Tuning a nanobody against a phage PVL protein

The target is a phage PVL protein, or possibly one domain of it. The site lies mostly on strands, where Leu74, Leu76, Ile78, Ala88, Ile90, Ile111 and Leu117 offer a hydrophobic surface. Around them are the polar stretch from Asn84 to Glu87, the charged Arg92, and a turn running from Asn113 to Gly115.

Target sequence: MVKIKQKKKMTLPELIQWGWKNRITEKAFYSNLDGGSVYFDKLQNVSIEHETAIDETFTIEVEEEITEDTIFPLLLKIYETRDNATEASIYRSTSIHISETSTRTIAYYLINNDGTLILIWENGKLVD

Starting nanobody: EVQLVESGGGLVQAGGSLRLSCVASGITSNLNVMAWYRQPPGNERDWVATIVGDTPFYADSVKGRFTVSRDNAKNTLYLQMNSLEPEDTATYYCWDILNDIWGQGTLVTVSS

Predicted complex (target, then binder):
């Protein structure tokens, strides 16, 4: 099983739905606009402190299971050409399976919008 | 609207150094995912370097000689080129990968 940690931006309804679905308890989440908070108690009851605007968001760190078929917005592929030169290619809205046409791939990285990299594939397989 | 303008190209002797600049205008927060490419005269465009966040990647032909860096306060991407060789002669382009925007290029000519 291969999992990665990613930050996701959620509106209030999305956060509540996600929290109940994932059985979140005894945990608070804070608005990106500083001030609003959402708390899930031991019984998964939700309380909201301070006013939350309709378009206000929360950034949540989630673990997601991935496969070679998972679609990512932006992938960085590092590979060797037939001349043994190292090259990089960027692929949009695709998976490793779709992007992997042959051969001499060294690694794939997931690229986040904030510029962070997550190594997700190396040595012919998804990383642990 | 994001625009990229490269500068710093010119004529330099083999073994010399040159620093290229790529200035972004139109204010973007995503100079975090950028690349340099080059096009030698009469040839196809070749990858030079990519930087994602603070992590750079280099083509083997430039590794150890070129350094990519970024100054976010100035919205500027740099390519420091050392130990230049005649084979480095090319028009150099920067690429804002997230916005899919290319600059117009700056010519580097390395004489022997």
């Amino acid at each position: 099983m291969v999992k990665i940690k990613q930050k996701k931006k959620m509106t209030l309804p999305e956060l509540i739905q996600w929290g109940w679905k994932n059985r979140i308890t005894e945990k608070a989440f804070y608005s990106n606009l500083d001030g609003g908070s959402v708390y899930f108690d031991k019984l998964q009851n939700v309380s909201i402190e301070h006013e939350t605007a309709i378009d206000e968001t929360f950034t949540i760190e989630v673990e997601e299971e991935i496969t070679e078929d998972t679609i990512f917005p932006l992938l960085l592929k590092i590979y060797e050409t037939r001349d043994n030169a190292t090259e990089a290619s960027i692929y949009r809205s695709t998976s490793i399976h779709i992007s992997e046409t042959s051969t001499r791939t060294i690694a794939y990285y997931l690229i986040n919008n904030d510029g962070t990299l997550i190594l997700i594939w190396e040595n012919g397989k998804l990383v642990d | 609207e994001v625009q990229l303008v490269e500068s710093g190209g010119g004529l330099v002797q083999a073994g010399g150094s040159l620093r290229l600049s790529c200035v972004a205008s139109g204010i973007t927060s995503n100079l975090n995912v950028m690349a340099w490419y080059r096009q030698p005269p009469g040839n196809e465009r070749d990858w030079v370097a990519t930087i994602v966040g603070d992590t750079p990647f280099y083509a083997d032909s430039v590794k150890g000689r070129f350094t990519v860096s970024r100054d976010n306060a100035k919205n500027t991407l740099y390519l420091q080129m050392n130990s230049l060789e005649p084979e480095d002669t090319a028009t150099y382009y920067c690429w804002d990968i997230l916005n899919d925007i290319w600059g117009q290029g700056t010519l580097v000519t390395v004489s022997s």

All structures and binding effects here come from computation, and none from experiment. Numbering is sequential along each chain, without an antibody scheme. Each mutant is built on, and compared with, the best design so far, called the incumbent. Mutations are always in the binder.

We begin with Val52Ile/Leu98Gln. Val52, in CDR2, packs against the target's Ile111, Gly115 and Leu117, while Leu98, in CDR3, rests on Leu74. Were the binder to take on this pair, the predicted result would be a loss of binding. No reliable pose emerges, so neither mutation can be singled out, and the starting design stays.

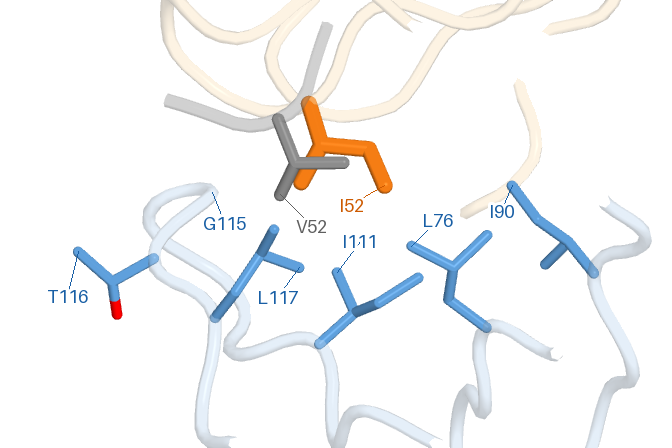
Val52Ile near the target's Ile111, Gly115 and Leu117, with the old side chain gray, the new one orange and target residues blue. Only one of the repeated predictions is pictured each time, with dashes for its possible hydrogen bonds; the discussion ignores those that don't recur across predictions.

Val33Trp/Val52Ile combines the same CDR2 change with one at CDR1's Val33, which touches the target's Ile111. Binding drops, per model. The complex is again too uncertain to read, though tryptophan's bulk is a plausible obstacle.

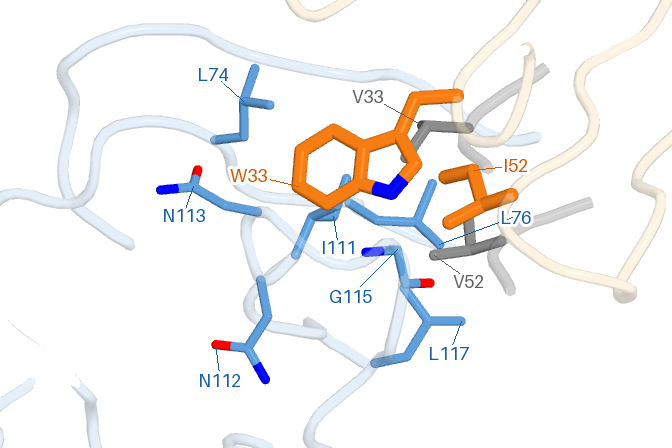
Val33Trp/Val52Ile with the target's Leu74, Leu76, Ile111 and Leu117.

Gly53Asp alters a CDR2 residue whose backbone hydrogen-bonds to that of the target's Gly115. This variant's engagement with the target likely fades, and its placement cannot be modelled with confidence. Glycine permits close approaches and unusual backbone angles, either of which a side chain might disturb.

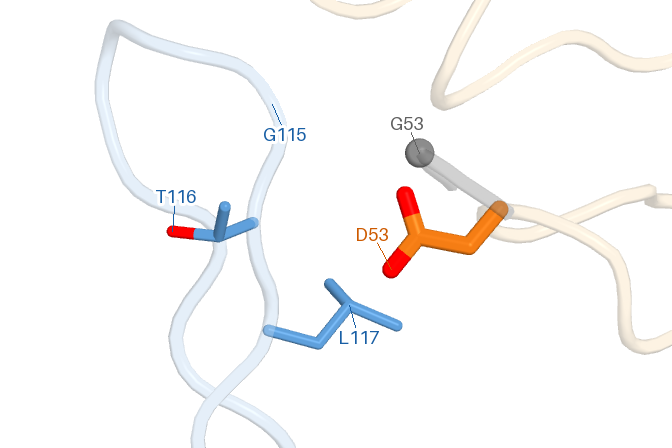
Gly53Asp beside the target's Gly115, Thr116 and Leu117.

Val33Trp alone replaces the small side chain lying against the target's Ile111. It makes predicted binding weaker, with no trustworthy pose. Tryptophan is therefore enough to do harm without Val52Ile, probably because its ring system needs more room than this spot provides.

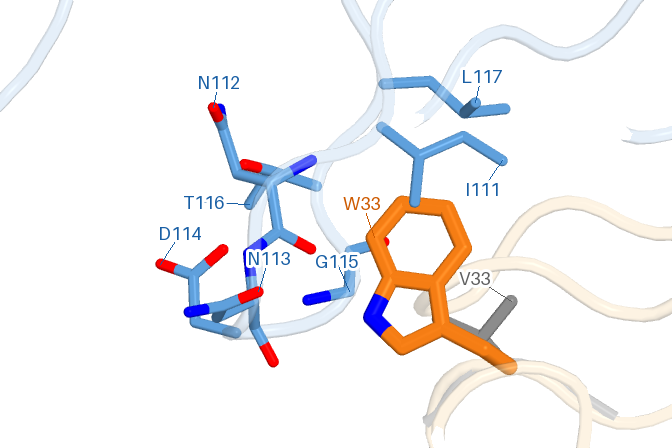
Val33Trp laid onto the incumbent's pose, near target residues Ile111 through Leu117.

Leu98Asp/Asp100Gln changes two CDR3 residues, the leucine on the target's Leu74 and the aspartate against Arg92. With both in place, the expected result is a loss of binding. The binder finds no convincing position. Removing a negative charge beside Arg92 could contribute, but the effects cannot be separated.

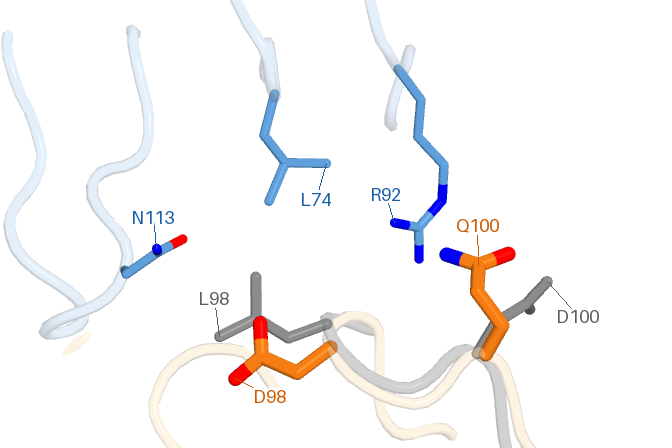
Leu98Asp/Asp100Gln laid onto the incumbent's pose, with the target's Leu74, Arg92 and Asn113.

In Val52Ile/Pro56Leu, the valine on the target's Ile111, Gly115 and Leu117 changes along with a CDR2 proline that has no lasting target contact. Binding rises, per model, and this mutant becomes the incumbent. Ile52 keeps the valine's partners, and Leu56 stays off the target. An extra carbon may fill the hydrophobic patch better, or losing proline may relax the loop, so the credit belongs to the pair.

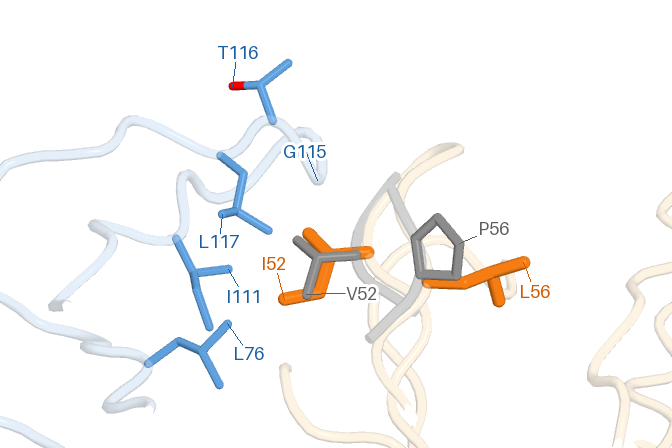
Val52Ile/Pro56Leu with the target's Leu76, Ile111, Gly115 and Leu117.

Ile97Val shortens a CDR3 residue that packs on the target's Leu74 and Ile90 and hydrogen-bonds through its backbone to Arg92. Predicted engagement intensifies, and the mutation is kept. Val97 preserves those interactions and also packs against Arg92. Elsewhere, Thr50 reaches Ile90, and Ile52 reaches Leu76 and Ile90, while the binder gives up Val33's contact with Ile111, Phe57's with Tyr109 and Gly53's hydrogen bond. The smaller side chain seems to let the binder settle differently onto the strands.

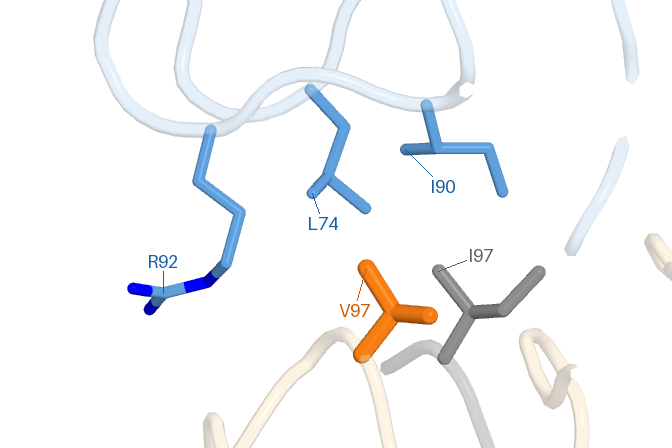
Ile97Val with the target's Leu74, Ile90 and Arg92.

Ile52Leu moves the branch point of a side chain that now touches the target's Leu76, Ile90, Ile111, Gly115 and Leu117. It makes computed binding weaker. Leu52 loses Ile90 and Leu117, although the binder's Asn32 gains contact with Asp114. Since these isomers are similarly hydrophobic, shape is the likely cause, and Ile52 stays.

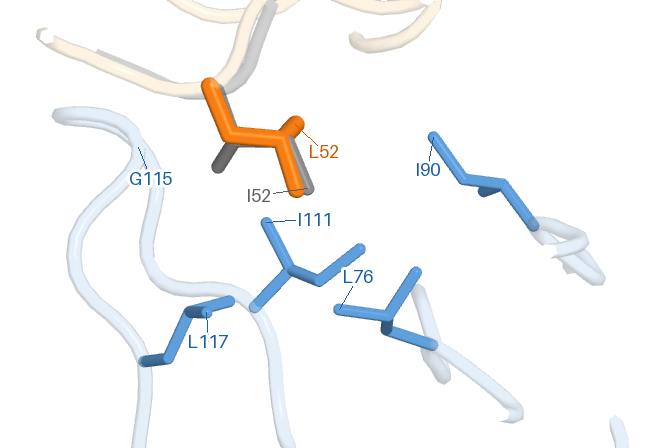
Ile52Leu among the target's Leu76, Ile90, Ile111, Gly115 and Leu117.

Asn32Leu concerns a CDR1 residue that only grazes the target's Asn113 and Asp114 in the incumbent. Were the binder to adopt it, the predicted result would be an improvement in binding, so it is carried forward. Leu32 packs against Asp114. Leucine cannot pair with that charge, but it may cover the turn's surface more steadily than the amide does.

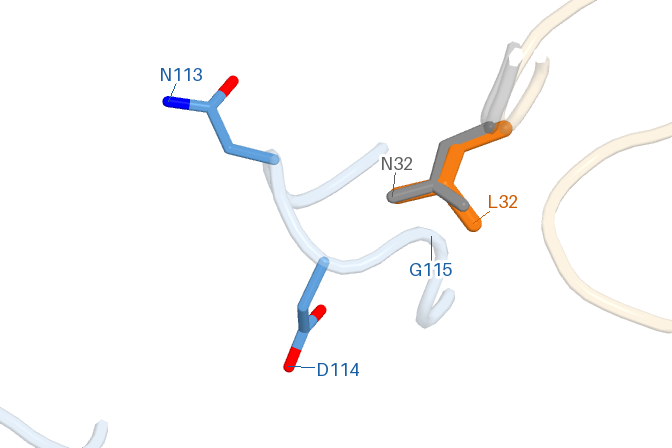
Asn32Leu beside the target's Asn113, Asp114 and Gly115.

Ile52Leu is now tried with Leu32 present, the isoleucine still spanning the target's Leu76, Ile90, Ile111, Gly115 and Leu117. Binding drops sharply, per model. Leu52 holds Leu117 this time but again misses Ile90, and new contacts from Val33 to Ile111 and from Leu98 to Asn113 do not compensate. The recurring loss suggests that reaching Ile90 matters, though it hardly explains the size of the drop.

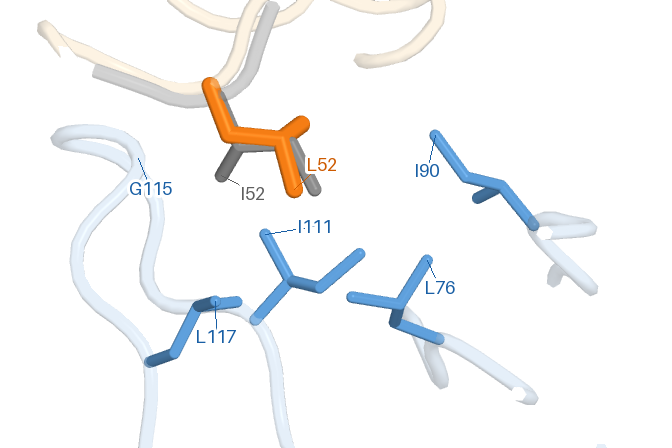
Ile52Leu in the Leu32 background, with the target's Leu76, Ile90, Ile111, Gly115 and Leu117.

Ile52Leu/Val97Asp changes that same isoleucine along with the valine that lies on the target's Leu74 and Ile90 and makes the backbone bond to Arg92. Predicted engagement fades greatly, and no dependable pose remains. Burying a carboxylate against hydrophobic residues should be costly, but Ile52Leu is already harmful alone, so the aspartate's share is unknown.

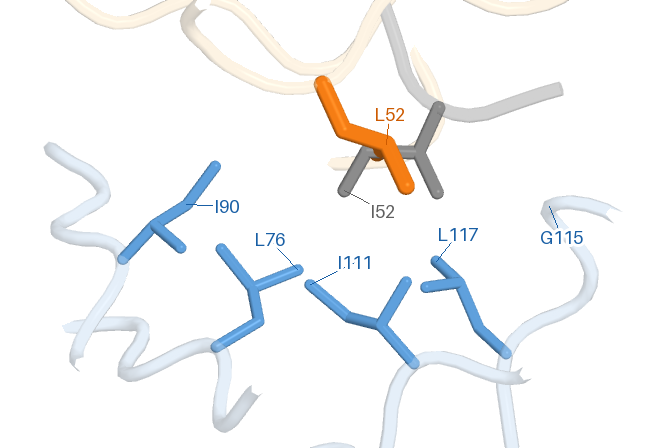
The Ile52Leu half of the pair, with the target's Leu76, Ile90, Ile111, Gly115 and Leu117.

Thr28Asn swaps a CDR1 residue that makes no consistent contact with the target. It leaves predicted binding about the same, and the incumbent stands. Asn28 is equally uninvolved, as one might expect when one small polar residue replaces another away from the interface.

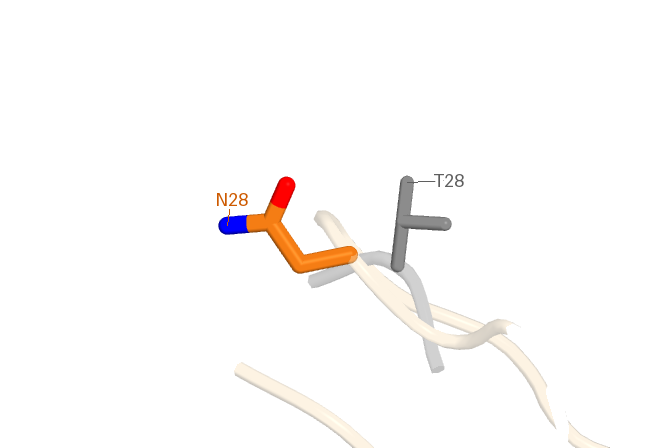
Thr28Asn, with no target residue near enough to draw.

Phe57Ile removes a CDR2 ring that lies across the target's Leu76, Ile78, Ala88 and Leu117. Were the binder to take it on, the modelled result would be a loss of binding. Ile57 retains only Leu76, and the binder's Ile52 slips off Ile90. A broad, flat ring apparently bridges this surface in a way the smaller branched chain cannot.

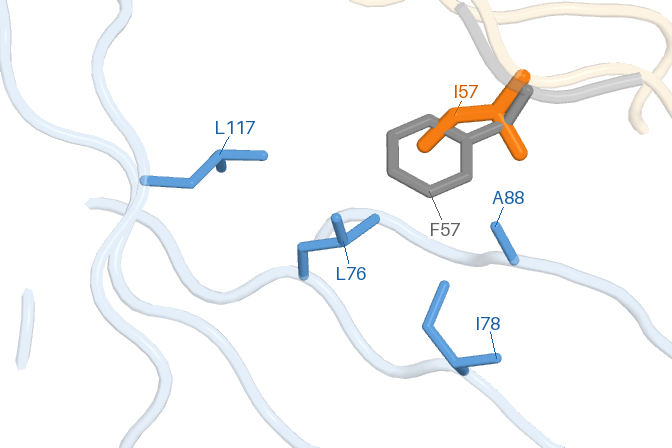
Phe57Ile with the target's Leu76, Ile78, Ala88 and Leu117.

Trp95Glu replaces a tryptophan at the base of CDR3 that just brushes the target's Ile90 and Arg92. Binding falls, per model. Glu95 does form a salt bridge with Arg92, but the binder's Thr50 loses Ile90. The tryptophan may support the surrounding binder surface, and an ion pair, which must compete with water, need not repay that loss.

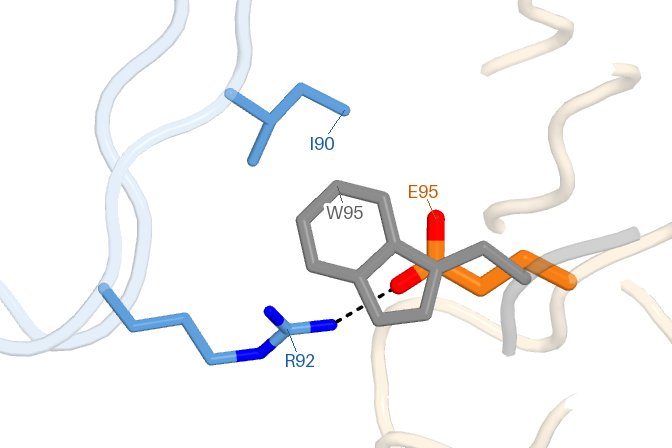
Trp95Glu near the target's Ile90 and Arg92.

Thr55Asn/Leu98Glu changes a CDR2 threonine in faint contact with the target's Leu117, plus the leucine that packs on Leu74 and has a backbone hydrogen bond to Arg92. Engagement is predicted to intensify, making this the incumbent. Asn55 packs on Leu117, Glu98 only skims Leu74 and Arg92, and the binder's Val33 takes up contact with Leu74. Better packing or added negative charge near Arg92 could be responsible, though Glu98 shows no salt bridge and neither mutation is tested alone.

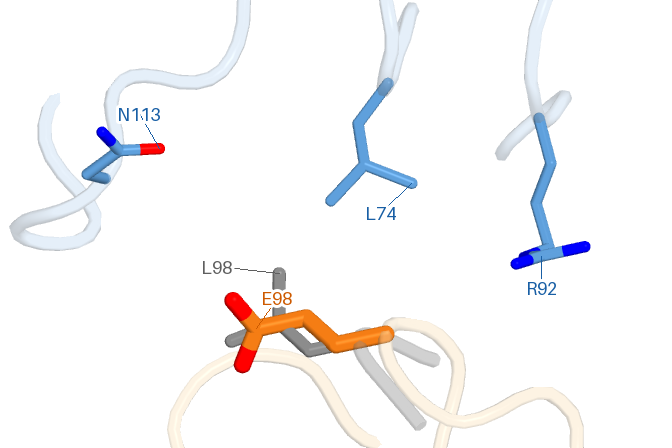
The Leu98Glu half of the pair, with the target's Leu74, Arg92 and Asn113.

Gly53Phe puts a large ring on a residue that by now scarcely meets the target's Gly115. It makes predicted binding much weaker. The binder adopts a different pose, with Phe53 against Ala88 and Ile90. Together with the aspartate result, this suggests that the original arrangement depends on glycine's small size or flexibility.

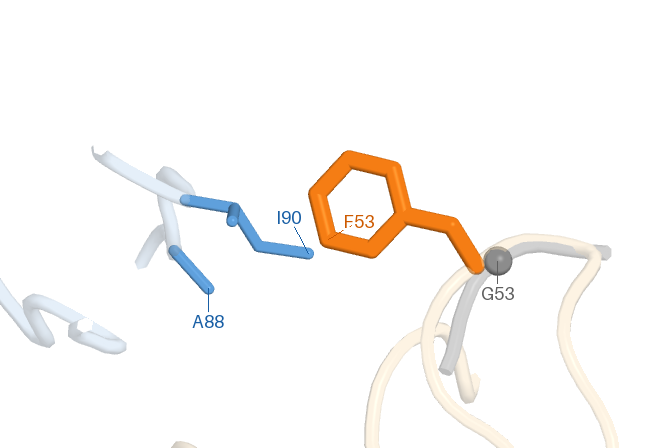
Gly53Phe with the target's Ala88 and Ile90, the old binder laid onto the new pose.

The best design overall carries Asn32Leu/Val52Ile/Thr55Asn/Pro56Leu/Ile97Val/Leu98Glu. It is predicted to bind far better than the start, with moderate confidence in the modelled interface.

Final nanobody: EVQLVESGGGLVQAGGSLRLSCVASGITSNLLVMAWYRQPPGNERDWVATIIGDNLFYADSVKGRFTVSRDNAKNTLYLQMNSLEPEDTATYYCWDVENDIWGQGTLVTVSS

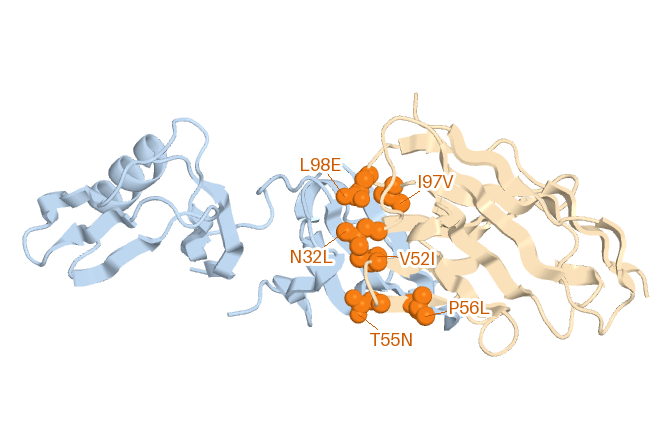
The final complex, with the target pale blue, the binder pale orange and the mutated side chains as orange spheres.

Against this target, the predictions favor well-shaped hydrophobic side chains over the strands. At binder position 52 they prefer isoleucine to leucine, reaching from the target's Ile90 to Leu117. They favor an aromatic ring at 57 across Leu76, Ile78, Ala88 and Leu117, a compact valine at 97 against Ile90 with its backbone bonded to Arg92, and leucine at 32 on the Asp114 turn. Val33 on Leu74, Thr50 on Ile90 and framework Trp47 on Glu87 and Ala88 complete this surface.

At the edges, the best model pairs the binder's Asp100 with Arg92 in a salt bridge and hydrogen-bonds Asp60 to the backbone of Thr86, though neither aspartate is tested alone. Asn55 and Glu98 are favored as a pair, and Leu56 only alongside Ile52. The predictions argue against replacing Gly53, putting tryptophan at 33, shrinking Phe57 or trading Trp95 for a salt bridge. A new contact appears worthwhile only when the hydrophobic fit around it survives.